Engineer: A phenylalanine on a strand, with a methionine and a leucine nearby, marks this site on a Flavobacterium nuclear transport factor 2 family protein.

The target is: MKIKTVCADKMILQSISESSVKGNKLSNESAAEFYKSIATIPSTMKFQEKILSYNIQIDGTMAHVWTPYEFYLNDKLSHTGVNTFTLFKEKDSWKIIYLIDTRRK

The starting antibody Fv is: VH: EVQLQQSGAELVKPGASVKLSCTASGFSSKYLLIHWVKQRPEQGLEWIGRILPGYDDIKYDPKFQGKATITADTSSNSAYLQLSSLTSEDTAVYYCSREDGKIPLAYWGQGTLVTVSA VL: DIQMTQSPSSLSASLGGKVTITCKASQDIKDKLAWYQHKPGKGPRLLIHYASKLLPGIPSRFSGSGSGRDYSFSISNLEPEDIATYYCLQTYDGPTFGGGTKLEIK

Folding the sequences together gives this model.
Amino acid sequence: MKIKTVCADKMILQSISESSVKGNKLSNESAAEFYKSIATIPSTMKFQEKILSYNIQIDGTMAHVWTPYEFYLNDKLSHTGVNTFTLFKEKDSWKIIYLIDTRRK
Amino acid sequence: EVQLQQSGAELVKPGASVKLSCTASGFSSKYLLIHWVKQRPEQGLEWIGRILPGYDDIKYDPKFQGKATITADTSSNSAYLQLSSLTSEDTAVYYCSREDGKIPLAYWGQGTLVTVSA
Amino acid sequence: DIQMTQSPSSLSASLGGKVTITCKASQDIKDKLAWYQHKPGKGPRLLIHYASKLLPGIPSRFSGSGSGRDYSFSISNLEPEDIATYYCLQTYDGPTFGGGTKLEIK
Repeated sequence: MKIKTVCADKMILQSISESSVKGNKLSNESAAEFYKSIATIPSTMKFQEKILSYNIQIDGTMAHVWTPYEFYLNDKLSHTGVNTFTLFKEKDSWKIIYLIDTRRK
Repeated sequence: EVQLQQSGAELVKPGASVKLSCTASGFSSKYLLIHWVKQRPEQGLEWIGRILPGYDDIKYDPKFQGKATITADTSSNSAYLQLSSLTSEDTAVYYCSREDGKIPLAYWGQGTLVTVSA
Repeated sequence: DIQMTQSPSSLSASLGGKVTITCKASQDIKDKLAWYQHKPGKGPRLLIHYASKLLPGIPSRFSGSGSGRDYSFSISNLEPEDIATYYCLQTYDGPTFGGGTKLEIK
């Protein structure tokens, strides 16, 4: 699976869920859970993430990427937020070592 | 290996509400659909609705709009079915079911009997 | 929504025999049809998905076929354990169960 080749073995993945009703919550997800979730995406659901812009900062073998996004389920807007990626250049390729996003409806 | 454990039987009065639970064990994913299904005595199975917990995305059969409320708690690997304004028509066994990758409604709980009696 | 018409509603057959149950959808469901066995006191058991694909561990005497709107389910070489109610389920849109077929062995 190509996504495993762009993610570091010990990648840290977190998500911030913001809600005026349920409050703001930080959650953690292991890389293994993330890979499982991608493999089990329901065939009856259409997932689409629209990246609105990219802001990239590079310092040597480290990069930070900021991407505001819109996420759609079955062509309806589900939530919006920002993805942030921290990457490390390992030999000839960049690997994601940390991902945190925000999600709001 | 996946097991769905449902809450125990309920005996409730007309007009009340009840909240049923379904807890998954084995492997957990908030990105798998969880479905609820109703079976009245001597009648067939009826799909109520489903939730995709990781996105809090919920769909109901139109017949259950206003009657059923489906929620989930990803931290406890649980889904819930709340039934409001209970009548005798709500007396039934309620099942939860989870998909397995591309196989919808693959795993099923044991069912929860709800009896609505004056 | 998609209506599923399952026939017959009940049937009686002899051990070792064969039965066939049909489901007709109100529209093309693109082979997204499953067959379940349901016995009292237990949750339904998935036997066949995608019209004809048998689940692991299900005996080969169970079979499914069909396409478009018209689907069939058969049990050959009937055994006492096959006494149950059988349901089709379309999973194309919103899913919808057929009315069920109660099978008795005489």

How do they meet?

Analyst: All structures and binding outcomes here are predictions from modelled interfaces, not measurements. Numbering runs sequentially along each chain. Heavy-chain Leu52, Tyr55 and Asp57 in CDR-H2 cover the patch around target Phe47 and Leu73, while CDR-H1 lies along target Ser37, Thr40 and Pro42. Each mutant is compared with the parent sequence, the best design so far.

Engineer: Which direction does binding move with heavy-chain Asp56Gly+Ile103Arg?

Analyst: Downward, as predicted. Heavy-chain Asp56 grazes target Lys22 and Lys105, while heavy-chain Ile103 in CDR-H3 has no stable partner. Making the binder more positive near lysines may hurt, but the mutant lacks a reliable pose to show it.

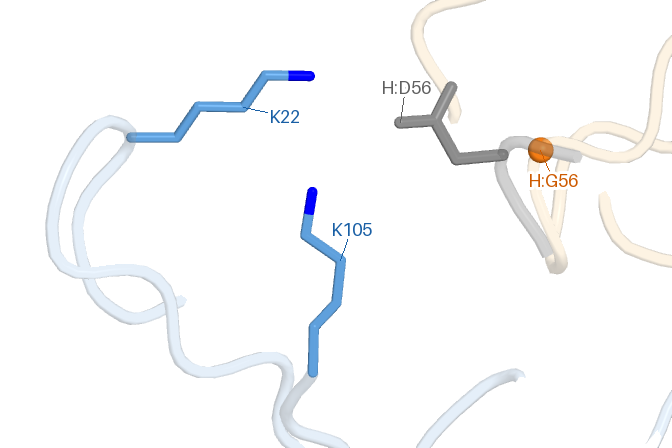
Heavy-chain Asp56Gly, old side chain in gray and new residue in orange, with target Lys22 and Lys105 in blue. Here and below, any dashes link polar atoms that lie close in one sampled model; the text counts only contacts that most of the models share.

Engineer: Describe how heavy-chain Tyr31Leu binds compared with the parent sequence.

Analyst: More weakly, in the prediction. The tyrosine rests against Ser37 on a target helix, and the leucine mutant cannot be placed confidently. A flat, polar ring may suit that surface better than a branched hydrocarbon.

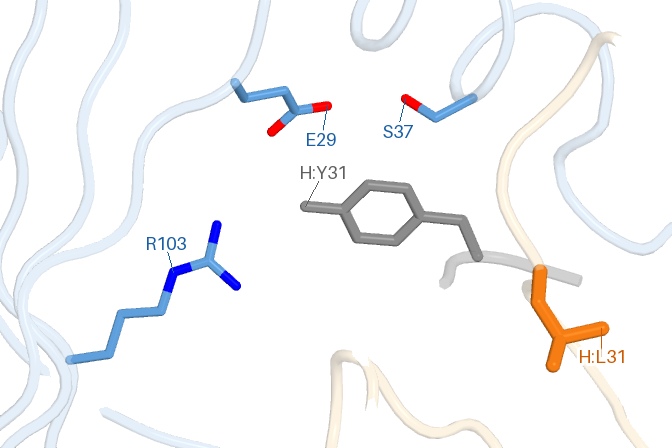
Heavy-chain Tyr31Leu overlaid on the parent pose, with target Glu29, Ser37 and Arg103.

Engineer: Is heavy-chain Tyr31Phe+Gly101Ala an improvement?

Analyst: No, a predicted regression, with no dependable pose. The ring beside target Ser37 loses its hydroxyl, and a CDR-H3 glycine skimming target Thr40 and Pro42 gains a methyl. Either could be responsible.

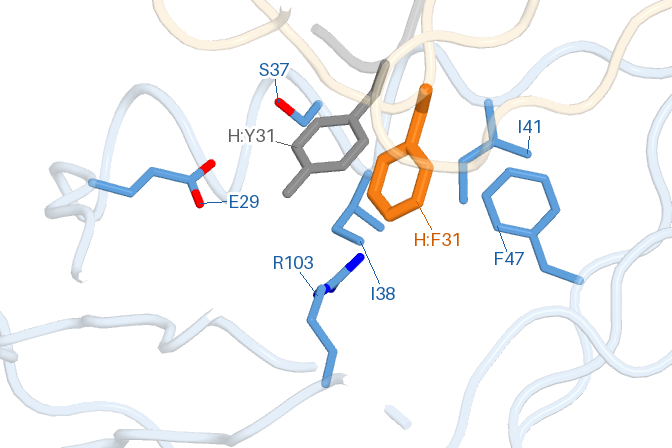
Heavy-chain Tyr31Phe, with target Ser37, Ile41 and Phe47.

Engineer: Report the expected outcome of heavy-chain Leu52Ile+Gly101Ala.

Analyst: Likely impaired. The leucine sits against target Met45 and Phe47, and isoleucine's earlier branching may spoil that fit. However, the pose is uncertain, and the alanine recurs, so neither edit is isolated.

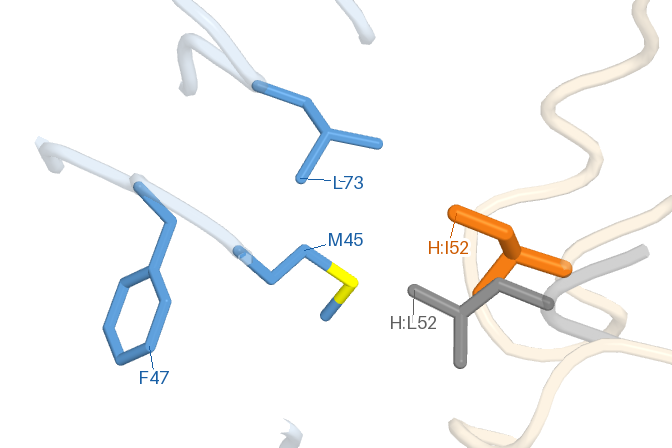
Heavy-chain Leu52Ile, with target Met45, Phe47 and Leu73.

Engineer: True or false: heavy-chain Leu33Ser+Tyr55Lys would boost affinity.

Analyst: False; predicted affinity goes down. The leucine covers target Pro42, and the tyrosine nestles among target Phe47, Phe71, Leu73 and His79. No convincing pose emerges, plausibly because a small polar group and a charge replace two hydrophobic surfaces.

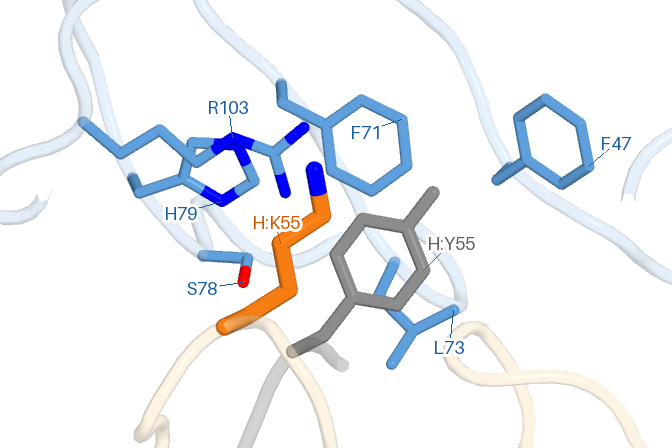
Heavy-chain Tyr55Lys, with target Phe47, Phe71, Leu73 and His79.

Engineer: How does binding come through heavy-chain Phe27Gln+Tyr31His?

Analyst: Intact, at about the same predicted level. Glutamine leans on target Lys36, which phenylalanine only brushes, and histidine keeps the contact with target Ser37. That fits a preference for a polar ring, though the edits could offset each other. The starting design remains the parent sequence.

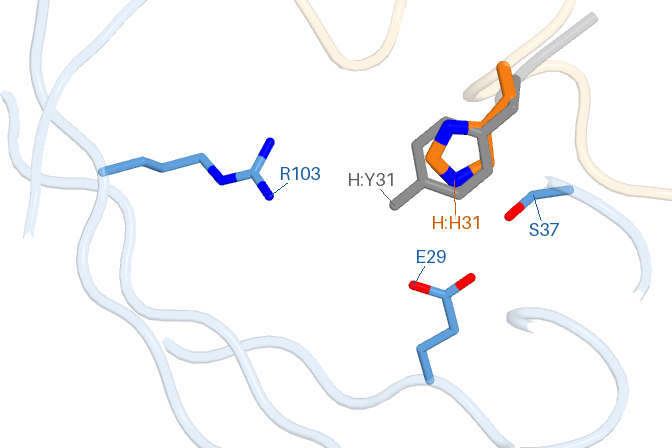
Heavy-chain Tyr31His, with target Glu29, Ser37 and Arg103.

Engineer: Which way does binding move with heavy-chain Leu33Ile+Asp57Trp?

Analyst: Downward, by the computation. The leucine meets target Pro42 and the aspartate meets target Leu73. Tryptophan may be too bulky, or isoleucine the wrong shape; without a trustworthy pose, the cause stays open.

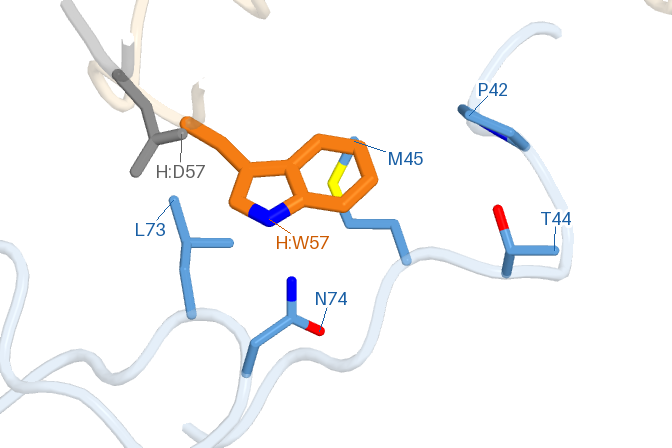
Heavy-chain Asp57Trp, with target Met45, Leu73 and Asn74.

Engineer: Describe how heavy-chain Lys30Asp+Leu52Glu compares.

Analyst: It is predicted to bind more weakly, and its placement is unresolved. Glutamate would bring charge against target Met45 and Phe47, probably a costly place to shed water. The lysine hardly reaches target Ser27, but reversing its charge could also matter.

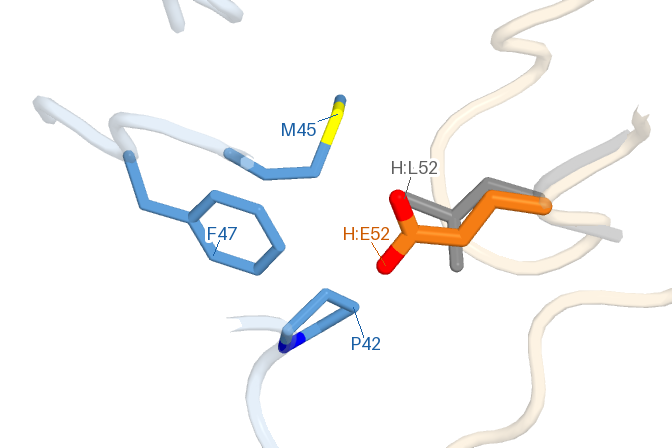
Heavy-chain Leu52Glu overlaid on the parent pose, with target Pro42, Met45 and Phe47.

Engineer: Does heavy-chain Leu32Ser+Glu99Lys improve binding?

Analyst: No, it is a computed regression. The leucine lies against target Thr40 and the CDR-H3 glutamate against target Pro42. Shrinking one and reversing the other's charge may unsettle the hold on this loop, though no reliable pose confirms that.

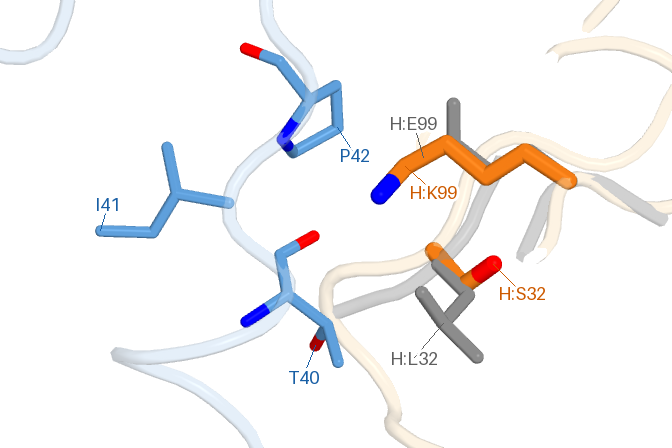
Heavy-chain Leu32Ser+Glu99Lys overlaid on the parent pose, with target Thr40, Ile41 and Pro42.

Engineer: Report the expected outcome of heavy-chain Gly54Tyr.

Analyst: Likely improved. This CDR-H2 glycine only grazes target Arg103, whereas tyrosine lies against it and adds a backbone hydrogen bond. Aromatic rings pair well with arginine's flat charged group, which may explain the gain.

Elsewhere, heavy-chain Lys30 gains a salt bridge to target Glu29 and heavy-chain Tyr31 reaches target Pro42 and Phe47, while heavy-chain Leu32 leaves target Thr40. This mutant becomes the parent sequence.

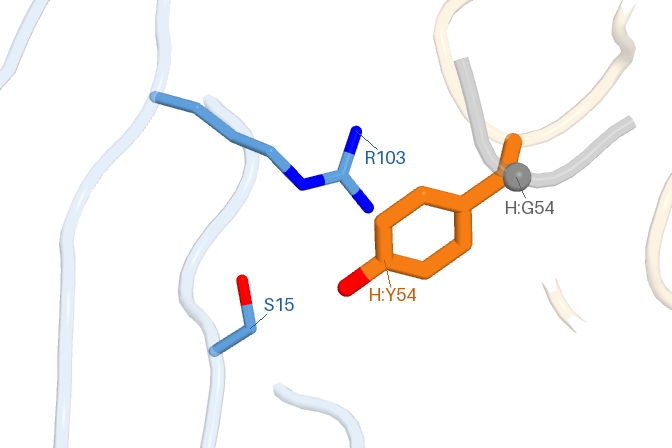
Heavy-chain Gly54Tyr, with target Ser15 and Arg103.

Engineer: True or false: heavy-chain Lys102Asp + light-chain Tyr92Gly would boost affinity.

Analyst: True, predicted affinity goes up, and both edits carry forward. Local contacts don't explain it: the CDR-H3 position trades a backbone hydrogen bond to target Ser43 for a faint touch, and the CDR-L3 glycine, replacing an unengaged tyrosine, just skims target Thr44.

The benefit may be indirect. Light-chain Asp93 gains a hydrogen bond to target Asn74 and heavy-chain Phe27 settles against target Lys36, although heavy-chain Glu99 leaves target Pro42.

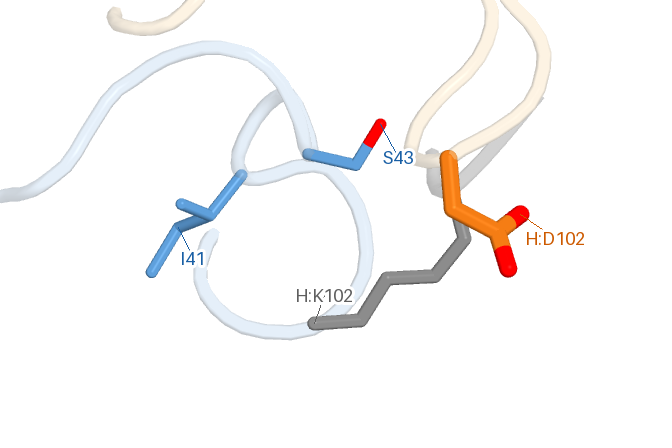
Heavy-chain Lys102Asp, with target Ile41 and Ser43.

Engineer: How does binding come through heavy-chain Leu52Val?

Analyst: It weakens sharply in the prediction. Leucine presses on target Phe47, but valine, one carbon shorter, merely brushes target Leu73. Heavy-chain Ser29, Arg50 and Tyr55 also lose contacts with target Thr40, Met45 and Leu73 respectively, although heavy-chain Leu33 picks up that methionine. Leucine's reach and shape seem to seat the surrounding interface.

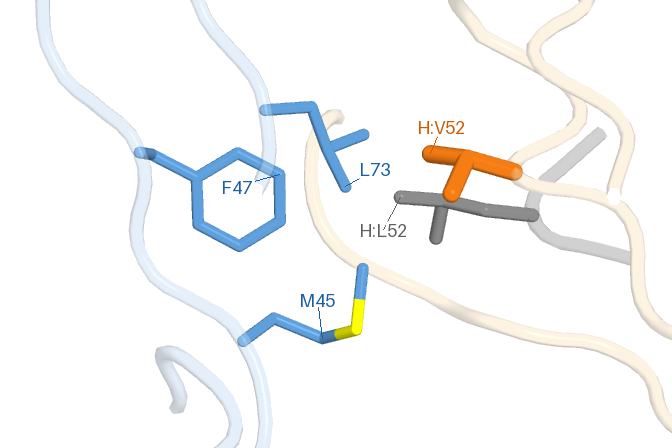
Heavy-chain Leu52Val, with target Met45, Phe47 and Leu73.

Engineer: Which direction does binding move with heavy-chain Tyr54Gln?

Analyst: Downward, as modelled. Glutamine scarcely meets target Arg103, giving up tyrosine's packing and backbone hydrogen bond. Heavy-chain Leu52 gains target Met45, but heavy-chain Phe27 loses target Lys36. With glycine and glutamine both behind tyrosine, the ring probably matters.

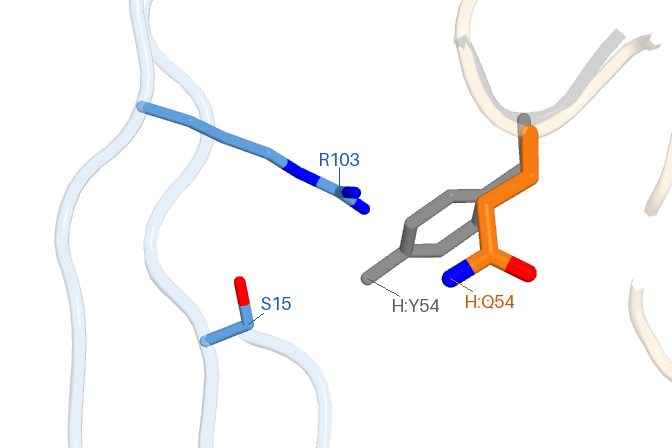
Heavy-chain Tyr54Gln, with target Ser15 and Arg103.

Engineer: Describe how light-chain Thr91Tyr+Asp93Ser binds compared with the parent sequence.

Analyst: More weakly, by prediction. Tyrosine, like threonine, only grazes target Thr44, while serine drops aspartate's hydrogen bond to target Asn74. That lost bond is a plausible cause, though the added bulk may contribute.

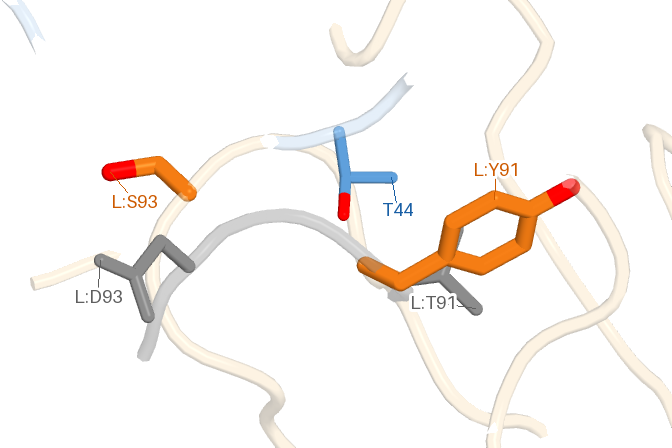
Light-chain Thr91Tyr+Asp93Ser, with the parent binder overlaid on the new pose beside target Thr44.

Engineer: Is heavy-chain Ser29Asn + light-chain Asp93Ser an improvement?

Analyst: No, a predicted regression. In CDR-H1, asparagine keeps serine's hydrogen bond to target Thr40 but not its packing. Heavy-chain Tyr54 gains a hydrogen bond to target Ser15, and heavy-chain Phe27 leaves target Lys36. The light-chain bond to target Asn74 disappears again, suggesting that the aspartate matters, although its edit is not isolated.

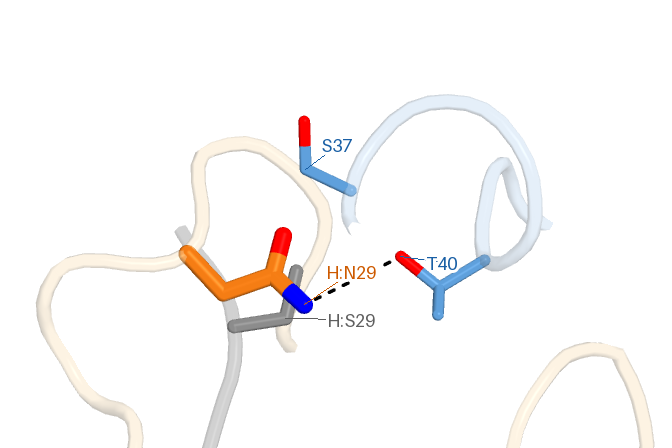
Heavy-chain Ser29Asn, with target Ser37 and Thr40.

Engineer: Report the expected outcome of heavy-chain Arg50Trp+Asp56Gly.

Analyst: Likely improved, so both CDR-H2 edits are kept. Arginine rests on target Met45, whereas tryptophan covers target Leu73. Glycine retains only a light touch on target Lys105 in place of aspartate's backbone hydrogen bond.

The pose shifts. Heavy-chain Tyr31 trades target Ile41 for Glu33 and Phe34, and heavy-chain Leu32 gains target Pro42, while heavy-chain Phe27 loses target Lys36 and heavy-chain Ser29 its bond to target Thr40. Tryptophan plausibly suits the hydrophobic patch, and glycine may let the loop adjust. The same glycine appears in an earlier, poorer mutant, so neither edit earns sole credit.

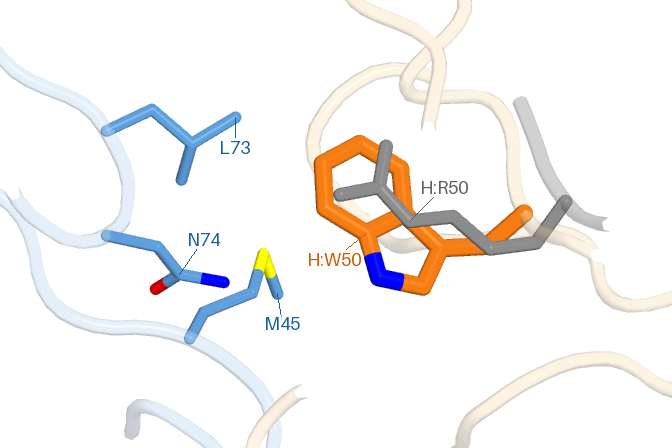
Heavy-chain Arg50Trp, with target Met45, Leu73 and Asn74.

Engineer: Which design is best overall?

Analyst: The one carrying heavy-chain Arg50Trp+Gly54Tyr+Asp56Gly+Lys102Asp and light-chain Tyr92Gly. Its predicted binding is far better than the starting design's, with moderate confidence in the interface.

Its sequence is: VH: EVQLQQSGAELVKPGASVKLSCTASGFSSKYLLIHWVKQRPEQGLEWIGWILPYYGDIKYDPKFQGKATITADTSSNSAYLQLSSLTSEDTAVYYCSREDGDIPLAYWGQGTLVTVSA VL: DIQMTQSPSSLSASLGGKVTITCKASQDIKDKLAWYQHKPGKGPRLLIHYASKLLPGIPSRFSGSGSGRDYSFSISNLEPEDIATYYCLQTGDGPTFGGGTKLEIK

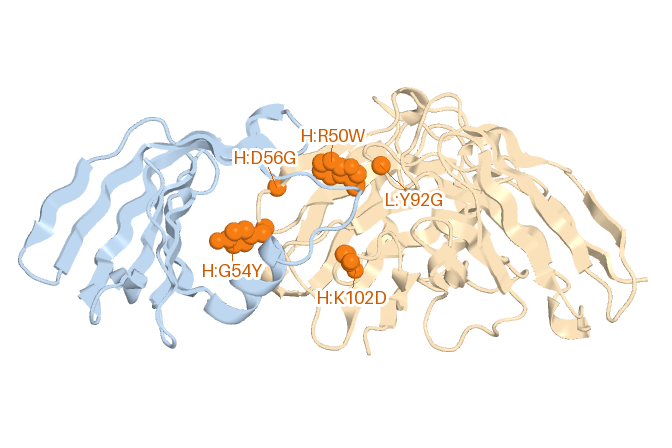
The final complex, with the target pale blue, the binder pale orange and changed side chains as orange spheres.

Engineer: What does this target want from a binder?

Analyst: The predictions favor a hydrophobic, aromatic heavy-chain core: Leu52 against target Phe47 and Leu73, Trp50 against target Leu73, Tyr55 against target Phe71 and His79, and Tyr54 against target Arg103. A polar ring at heavy-chain position 31 suits the target helix, while heavy-chain Leu32 and Leu33 cover the target loop from Pro42 to Met45.

Around that core they favor polar partners: heavy-chain Lys30 and Asp57 form salt bridges with target Glu29 and Lys105, and light-chain Thr91 and Asp93 hydrogen-bond to target Ser43 and Asn74.

They argue most clearly against shortening heavy-chain Leu52 or removing the rings at heavy-chain positions 31 and 54. More tentatively, from paired edits, they discourage charge at heavy-chain positions 52 and 55 and the loss of light-chain Asp93.